# Side-chain substitutions in a minibinder against a hydrogenase maturation protease

The site on this bacterial hydrogenase maturation protease mixes exposed aliphatic side chains with acidic ones. A binder faces the problem of covering nonpolar surface without leaving neighbouring carboxylates cut off from both water and polar partners. All structures and binding changes here are computed, not measured.

Target sequence: MQVIAVGNAFCGDDGVGAAVLAQLAAVLETASLRLADLGTDALALVEMLRADEPCVVVDAARMGQAPGTVAAFRPREARLRIRGDGLSLHGLGLAEAFALAGQLGRMPADLLVVGVEPAGVTPGTGLSDAVAAAVPRVVQIIQAEVQRHE

Starting 76-residue binder: MEGYRIDGRIYRNEEERKRRTFRFILDYVEEQIEKGGNKAELLDLLDLLSRLLRREMDDPELRRRIEELERRARRM

Backbone model:
């Protein structure tokens, strides 16, 4: 199983994925997990995704909810469309990267996307209190996903 | 901050890593052309790559390679 973070760790809550990876690395039983931080380059997902490897992608997403709100969903189409009311904070969107991976036959059968609502993404800031408090919940979601694949 | 880690490799900057990803996809397209893959799907993929490249960077070498693969795919 892979756990992949997308986001700029130097831009406030856009670093939530990196914080999740750091907490996962500190928790026992990550030996079966492949952790990757792609920074702001969602296009790199095309190389990282494999049809036969379950994957979790963690990203900051504006969903119109309170800061720190966590949502998890599974994309449903070969040409993936992430819902229009969820917006990744990155230039090349996750939808485009997933569409490319689908064209290459690299989309995992088990793909979970975990979005966290940001409070702010100001450069040079750390995580907001609301988003920092959400990190353990995202870790719990990932641990449950790991157990589903044992 | 100077590196991204993908599959255990470190890239010095974001542009270098994006170029590698474009080449990775284009290598796939070339391989499928040689194996007699689906012409329409390959042309759609090349069109998507062309639009993404124009948005992400000005890279004449990658642009020429996309155009060459489009010509080869049309002759399939």
């Amino acid at each position: 199983m892979q756990v992949i973070a997308v986001g700029n760790a130097f831009c406030g809550d856009d670093g939530v994925g990196a914080a999740v990876l750091a907490q996962l690395a500190a928790v026992l039983e990550t030996a079966s997990l492949r952790l990757a931080d792609l920074g702001t380059d969602a296009l790199a997902l095309v190389e990282m995704l494999r049809a036969d490897e379950p994957c979790v992608v963690v990203d900051a997403a504006r969903m119109g909810q309170a800061p720190g709100t966590v949502a998890a969903f599974r994309p449903r189409e070969a040409r993936l469309r992430i819902r229009g009311d969820g917006l990744s904070l990155h230039g090349l969107g996750l939808a485009e990267a997933f569409a490319l991976a689908g064209q290459l036959g690299r989309m995992p059968a088990d793909l979970l996307v975990v979005g966290v609502e940001p409070a702010g993404v100001t450069p040079g800031t750390g995580l907001s209190d609301a988003v920092a408090a959400a990190v353990p919940r995202v870790v719990q979601i990932i641990q449950a996903e790991v157990q589903r694949h044992e | 901050m100077e590196g991204y880690r993908i599959d255990g490799r470190i890239y010095r900057n974001e542009e270098e890593r994006k170029r590698r990803t474009f080449r990775f996809i284009l290598d796939y397209v070339e391989e499928q052309i040689e194996k007699g893959g689906n012409k329409a799907e390959l042309l759609d993929l090349l069109d998507l790559l062309s639009r993404l490249l124009r948005r992400e960077m000005d890279d004449p070498e990658l642009r020429r390679r996309i155009e060459e693969l489009e010509r080869r795919a049309r002759r399939m």

Each mutant is built on, and compared with, the best design so far. Substitutions always refer to the binder and are carried forward only where stated.

## Helix 1 and the N-terminal loop

R17G, compared with the starting design, produces tighter predicted binding and is kept. Arg17 in helix 1 forms a salt bridge with target Asp41, which glycine hardly reaches. The binder shifts, bringing its Leu45 against target Gln103 and its Leu52 against target Leu92. This new packing may outweigh the lost ion pair.

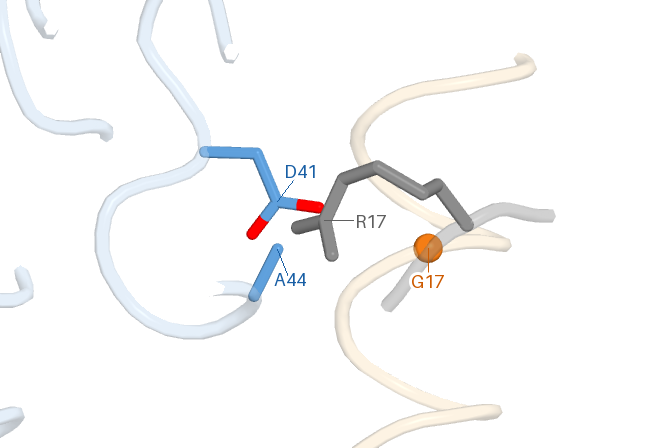
R17G near target Asp41 and Ala44, with the old side chain gray, the new residue orange and target residues blue. The close-ups each come from a single predicted structure, whose polar contacts are dashed; the description keeps to bonds found in a majority of the models.

If the binder undergoes K18R/F24Y, its complex is expected to form less readily. Lys18 rests on target Leu43, and Phe24 on target Glu47, Leu104 and Arg106. The mutant cannot be placed reliably, so contacts do not show whether the guanidinium or the added hydroxyl is responsible.

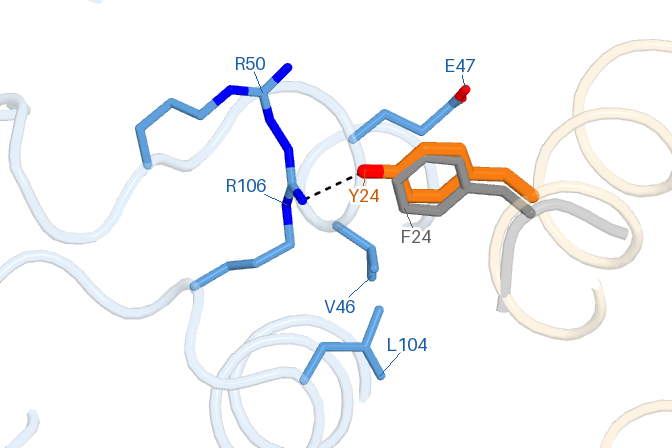
F24Y among target Val46, Glu47, Leu104 and Arg106.

With Y4S/E14L, the modelled binder grips the target better, and both substitutions stay. Tyr4 only grazes target Asn8 and Thr40, and serine makes no lasting contact. Position 14 trades a hydrogen bond to target Thr40 for packing against Asp41. The pose shifts, and binder Ile6 meets target Leu21, Ala25 and Leu35. That nonpolar contact may explain the gain, though neither substitution is isolated.

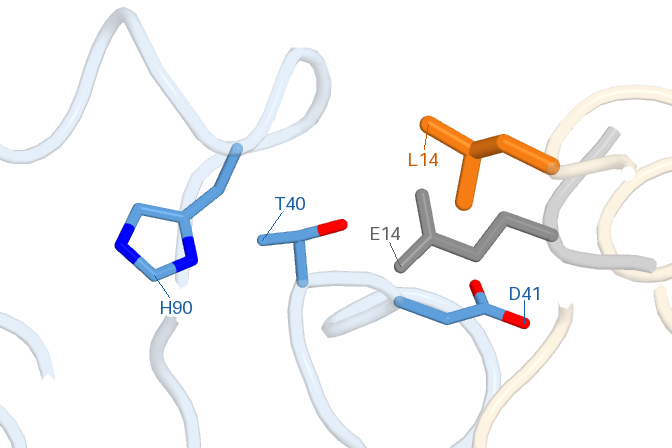
E14L beside target Thr40, Asp41 and His90.

K18Q probably improves binding, according to the model, and is retained. Glutamine preserves lysine's contact with target Leu43, and its amide adds a hydrogen bond to the backbone of target His90. Binder Ile25 and Leu49 also reach target Leu100, so the benefit may be partly indirect.

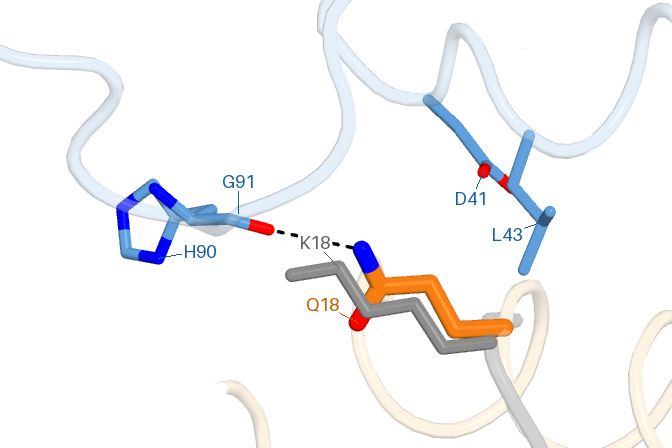
K18Q near target Asp41, Leu43, His90 and Gly91.

## The two helical faces and the adjoining loop

If L45Q is applied, predicted binding goes down sharply. Leu45 in helix 2 lies against target Gln103 and Leu104, whereas the glutamine mutant has no dependable pose. A polar amide is presumably costly to bury where leucine covers nonpolar surface.

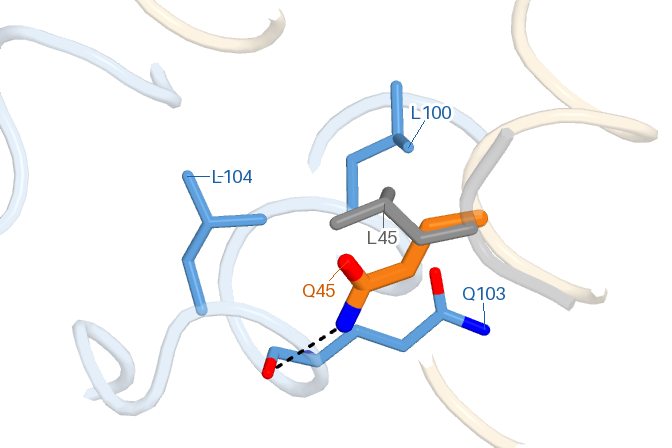
L45Q facing target Leu100, Gln103 and Leu104.

In computed binding, the D7R/F24R mutant is greatly impaired. The Asp7 backbone hydrogen-bonds to the target strand at Leu35 and Asp37, but Arg7 only brushes that strand. Arg24 forms a salt bridge with target Glu47, giving up the ring's packing against Val46, Glu47, Leu104 and Arg106. Binder Arg9 also pairs with target Glu47, yet the new ion pairs apparently cannot replace the lost backbone bonds and packing.

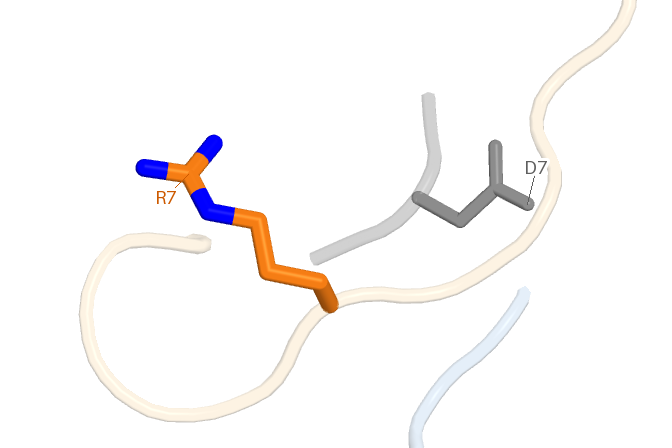
D7R, with the earlier binder superimposed on the new pose.

L48M/L49F, set against the best design so far, produces much looser predicted binding. Both leucines touch target Leu100. Methionine maintains that contact, while phenylalanine finds no stable partner on the target. The bulky ring may disturb the seating of helix 2, but the contacts alone do not explain so large a loss.

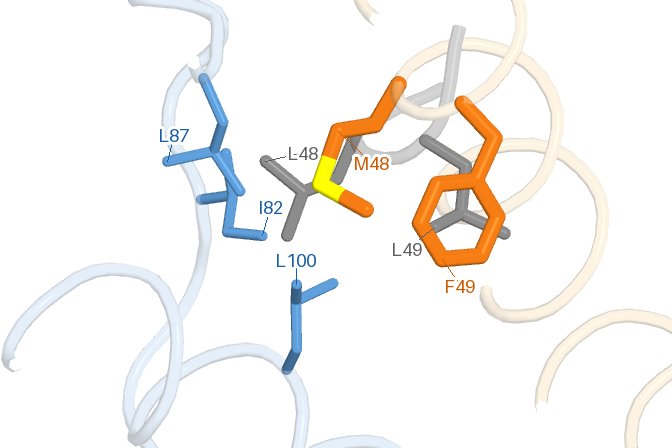
L48M/L49F with target Ile82, Leu87 and Leu100.

With Q18R/L45W, the complex is expected to form far less readily. Gln18 contacts target Leu43 and His90, and Leu45 contacts target Gln103 and Leu104. Both replacements are larger and could crowd the interface, but no trustworthy pose is available to confirm this.

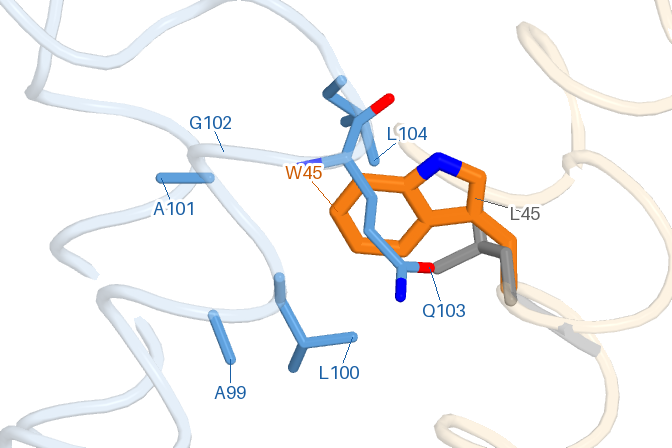
L45W, superimposed on the earlier pose, beside target residues Ala99 to Leu104.

Carrying F24T/R55Y, the modelled binder grips the target far worse. Thr24 hydrogen-bonds to target Glu47 but lacks the phenyl ring's broad coverage. Tyr55 leans on target Leu92 in place of arginine's salt bridge to Glu96. Binder Gln18 also leaves target Leu43, and binder Leu45 moves from target Leu104 to Leu100. Either substitution could drive the loss.

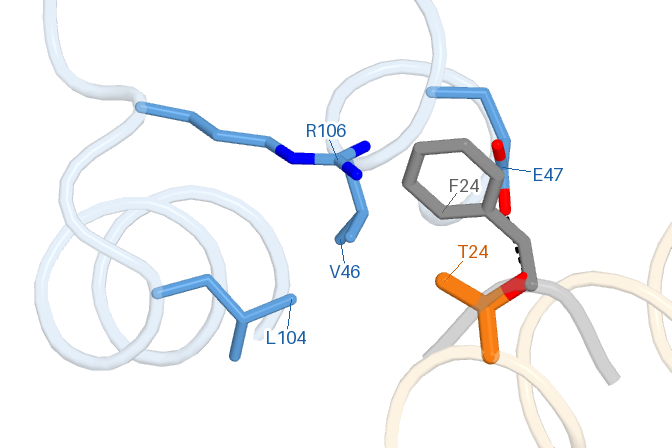
F24T among target Val46, Glu47, Leu104 and Arg106.

Y28A/L52M is predicted to impair binding severely. Tyr28 covers target Leu104, which alanine scarcely reaches. Met52 keeps leucine's contacts with target Leu92 and Glu96 and adds Leu100. Because binder Phe24 also loses target Leu104, uncovering that leucine is a plausible cause, although the methionine may contribute.

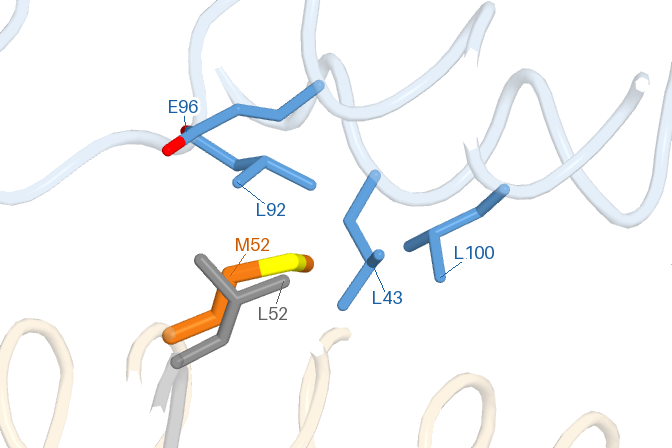
L52M near target Leu43, Leu92, Glu96 and Leu100.

If R20M/L45Q is applied, computed binding falls steeply. The pair removes the charge that bridges Arg20 to target Glu47 and the leucine that meets target Gln103 and Leu104, and no reliable pose emerges. L45Q alone causes a large loss, so little can be inferred about methionine.

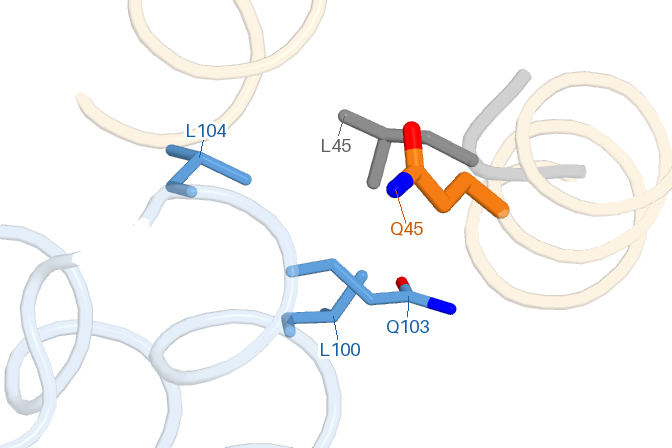
L45Q in the double mutant, beside target Leu100, Gln103 and Leu104.

In predicted binding, the L49T/L52V mutant is improved, and it becomes the best design so far. Thr49 largely withdraws from target Leu100, while Val52 preserves the contacts with target Leu92 and Glu96. Binder Arg5 gains a hydrogen bond to the backbone of target Leu33. Smaller side chains may let helix 2 settle more comfortably, though the local contacts show no clear gain.

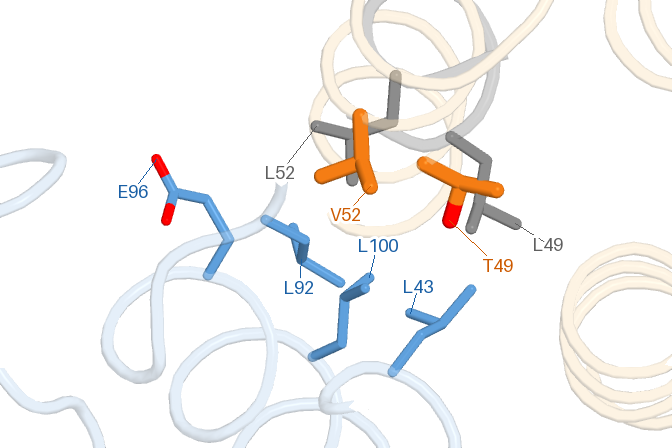
L49T/L52V facing target Leu43, Leu92, Glu96 and Leu100.

F22L produces looser modelled binding than the best design so far. Both side chains sit against target Leu43, so no change of partner explains the result. The larger, flatter ring may cover that leucine more fully or better support the binder's fold.

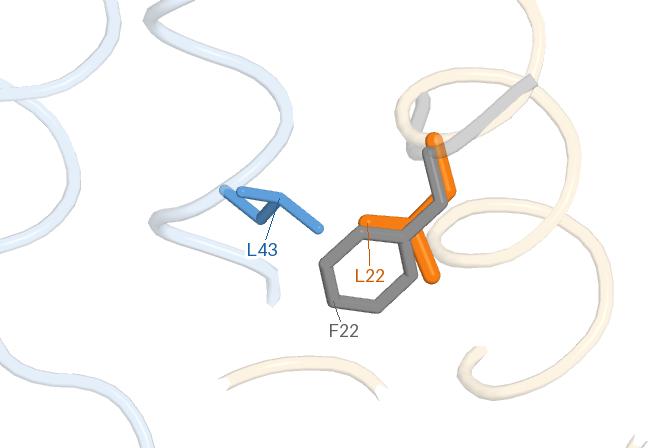
F22L against target Leu43.

If the binder undergoes R20H/E56H, the complex is expected to form more readily, and both histidines are carried forward. His20 holds target Glu47 by a hydrogen bond instead of a salt bridge. Position 56 gives up its packing and hydrogen bond with target Leu92 to touch Leu43 and hydrogen-bond to Glu96. Binder Val52 gains target Leu43, while binder Phe24 and Ile25 lose target Leu104. Removing a carboxylate near target Glu96 may relieve repulsion, but the two effects are not separated.

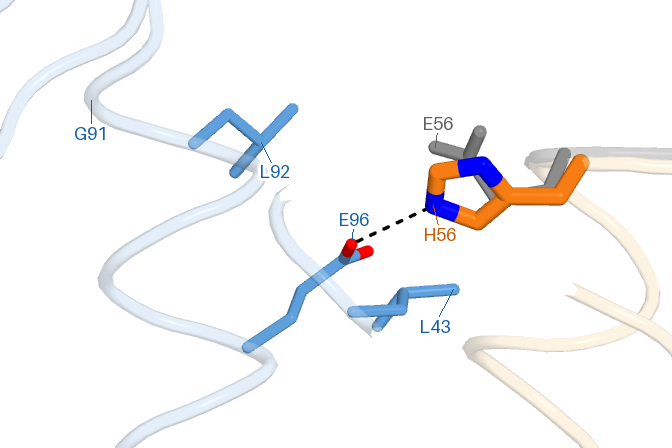
E56H near target Leu43, Gly91, Leu92 and Glu96.

## The N-terminal segment and polar helix positions

With M1R, the binder is predicted to grip the target about as well. Neither methionine nor arginine makes a persistent contact, consistent with a mobile chain end.

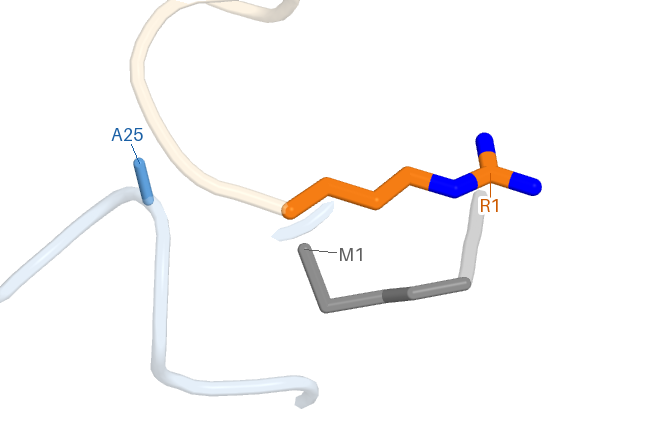
M1R near target Ala25, with the earlier binder superimposed on the new pose.

D44T probably makes no difference to modelled binding. Aspartate and threonine both merely skim target Gln103, so the charge at this helix 2 position seems to matter little.

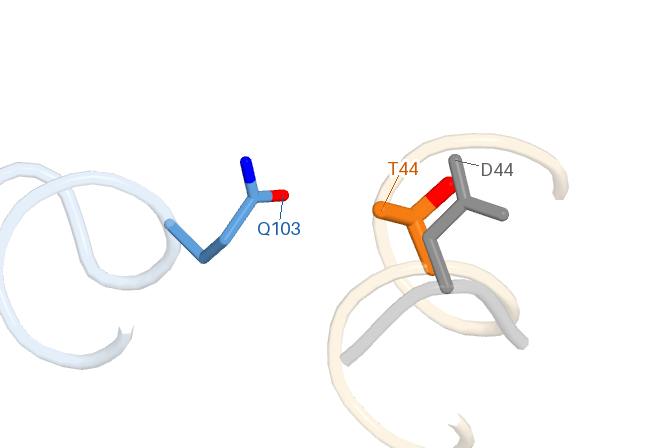
D44T beside target Gln103.

If R9K/Q18N is applied, computed binding stays flat. Arg9 has only a glancing contact with target Met48, which lysine loses. The shorter Asn18 draws back from target Leu43, suggesting that close packing at position 18 is dispensable in this background.

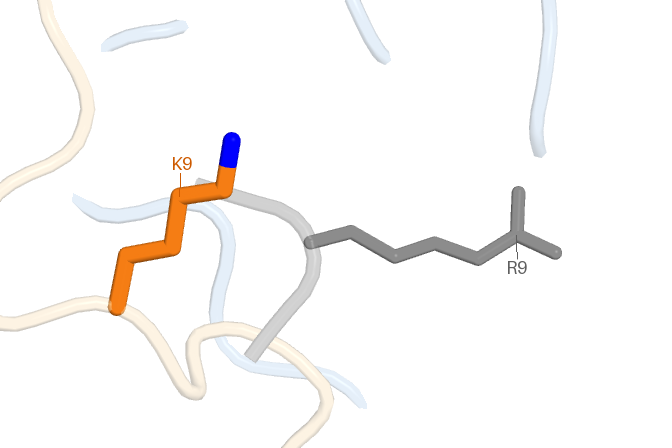
R9K, with the earlier binder superimposed on the new pose.

In predicted binding, the D7E/R9F mutant is essentially unchanged. Glu7 keeps the backbone pairing with target Leu35 and the contact with Ala36, and adds a backbone bond to Asp37. Phe9 lies against target Leu38, Ala44 and Met48, where arginine made little contact. Why these additions bring no gain is unclear.

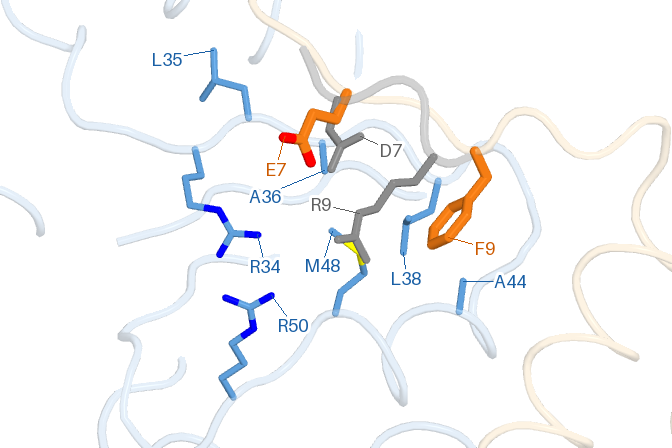
D7E/R9F with target Leu35, Ala36, Leu38, Ala44 and Met48.

I10R produces modelled binding equivalent to that of the best design so far. Ile10 rests on target Asp37, but arginine forms no lasting contact despite its complementary charge. New contacts from binder Arg9 to target Ala44 and from binder Leu48 to target Gln103 may compensate.

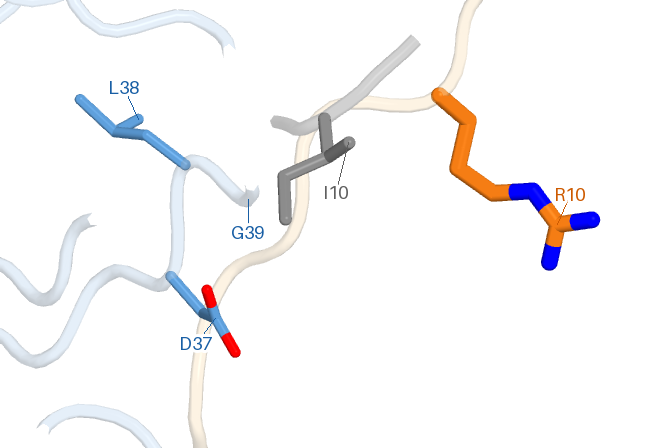
I10R near target Asp37, Leu38 and Gly39.

## The whole interface

The best design overall carries Y4S/E14L/R17G/K18Q/R20H/L49T/L52V/E56H. It is predicted to bind far better than the starting design, and its interface is modelled with confidence.

Final sequence: MEGSRIDGRIYRNLEEGQRHTFRFILDYVEEQIEKGGNKAELLDLLDLTSRVLRRHMDDPELRRRIEELERRARRM

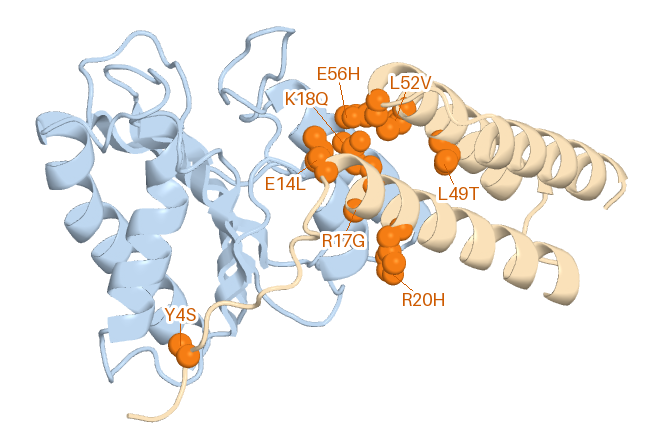
The final complex, with the target pale blue, the binder pale orange and side chains that differ from the start as orange spheres.

The predictions favor nonpolar coverage of target Leu43, Val46, Leu100 and Leu104, supplied by binder Thr21, Phe22, Phe24, Ile25, Tyr28, Leu45, Leu48 and Val52. Single substitutions support phenylalanine at 22 and leucine at 45, whereas the case for rings at 24 and 28 rests on double mutants. Around this patch, binder His20 and Thr21 hydrogen-bond to target Glu47, and binder Arg55 and His56 engage target Glu96. In the binder's loop, Ile6 adds nonpolar packing and position 7 pairs through its backbone with the target strand. Glycine at 17, a neutral amide at 18 and the smaller pair Thr49 and Val52 are also favored, while positions 1, 9, 10 and 44 tolerate the changes tried.

The predictions disfavor a polar amide at 45, the exchange of aromatic side chains for smaller or charged ones, and the bulkier pairs tried at 18/24, 18/45 and 48/49. An extra salt bridge appears to be a poor trade here when it costs packing.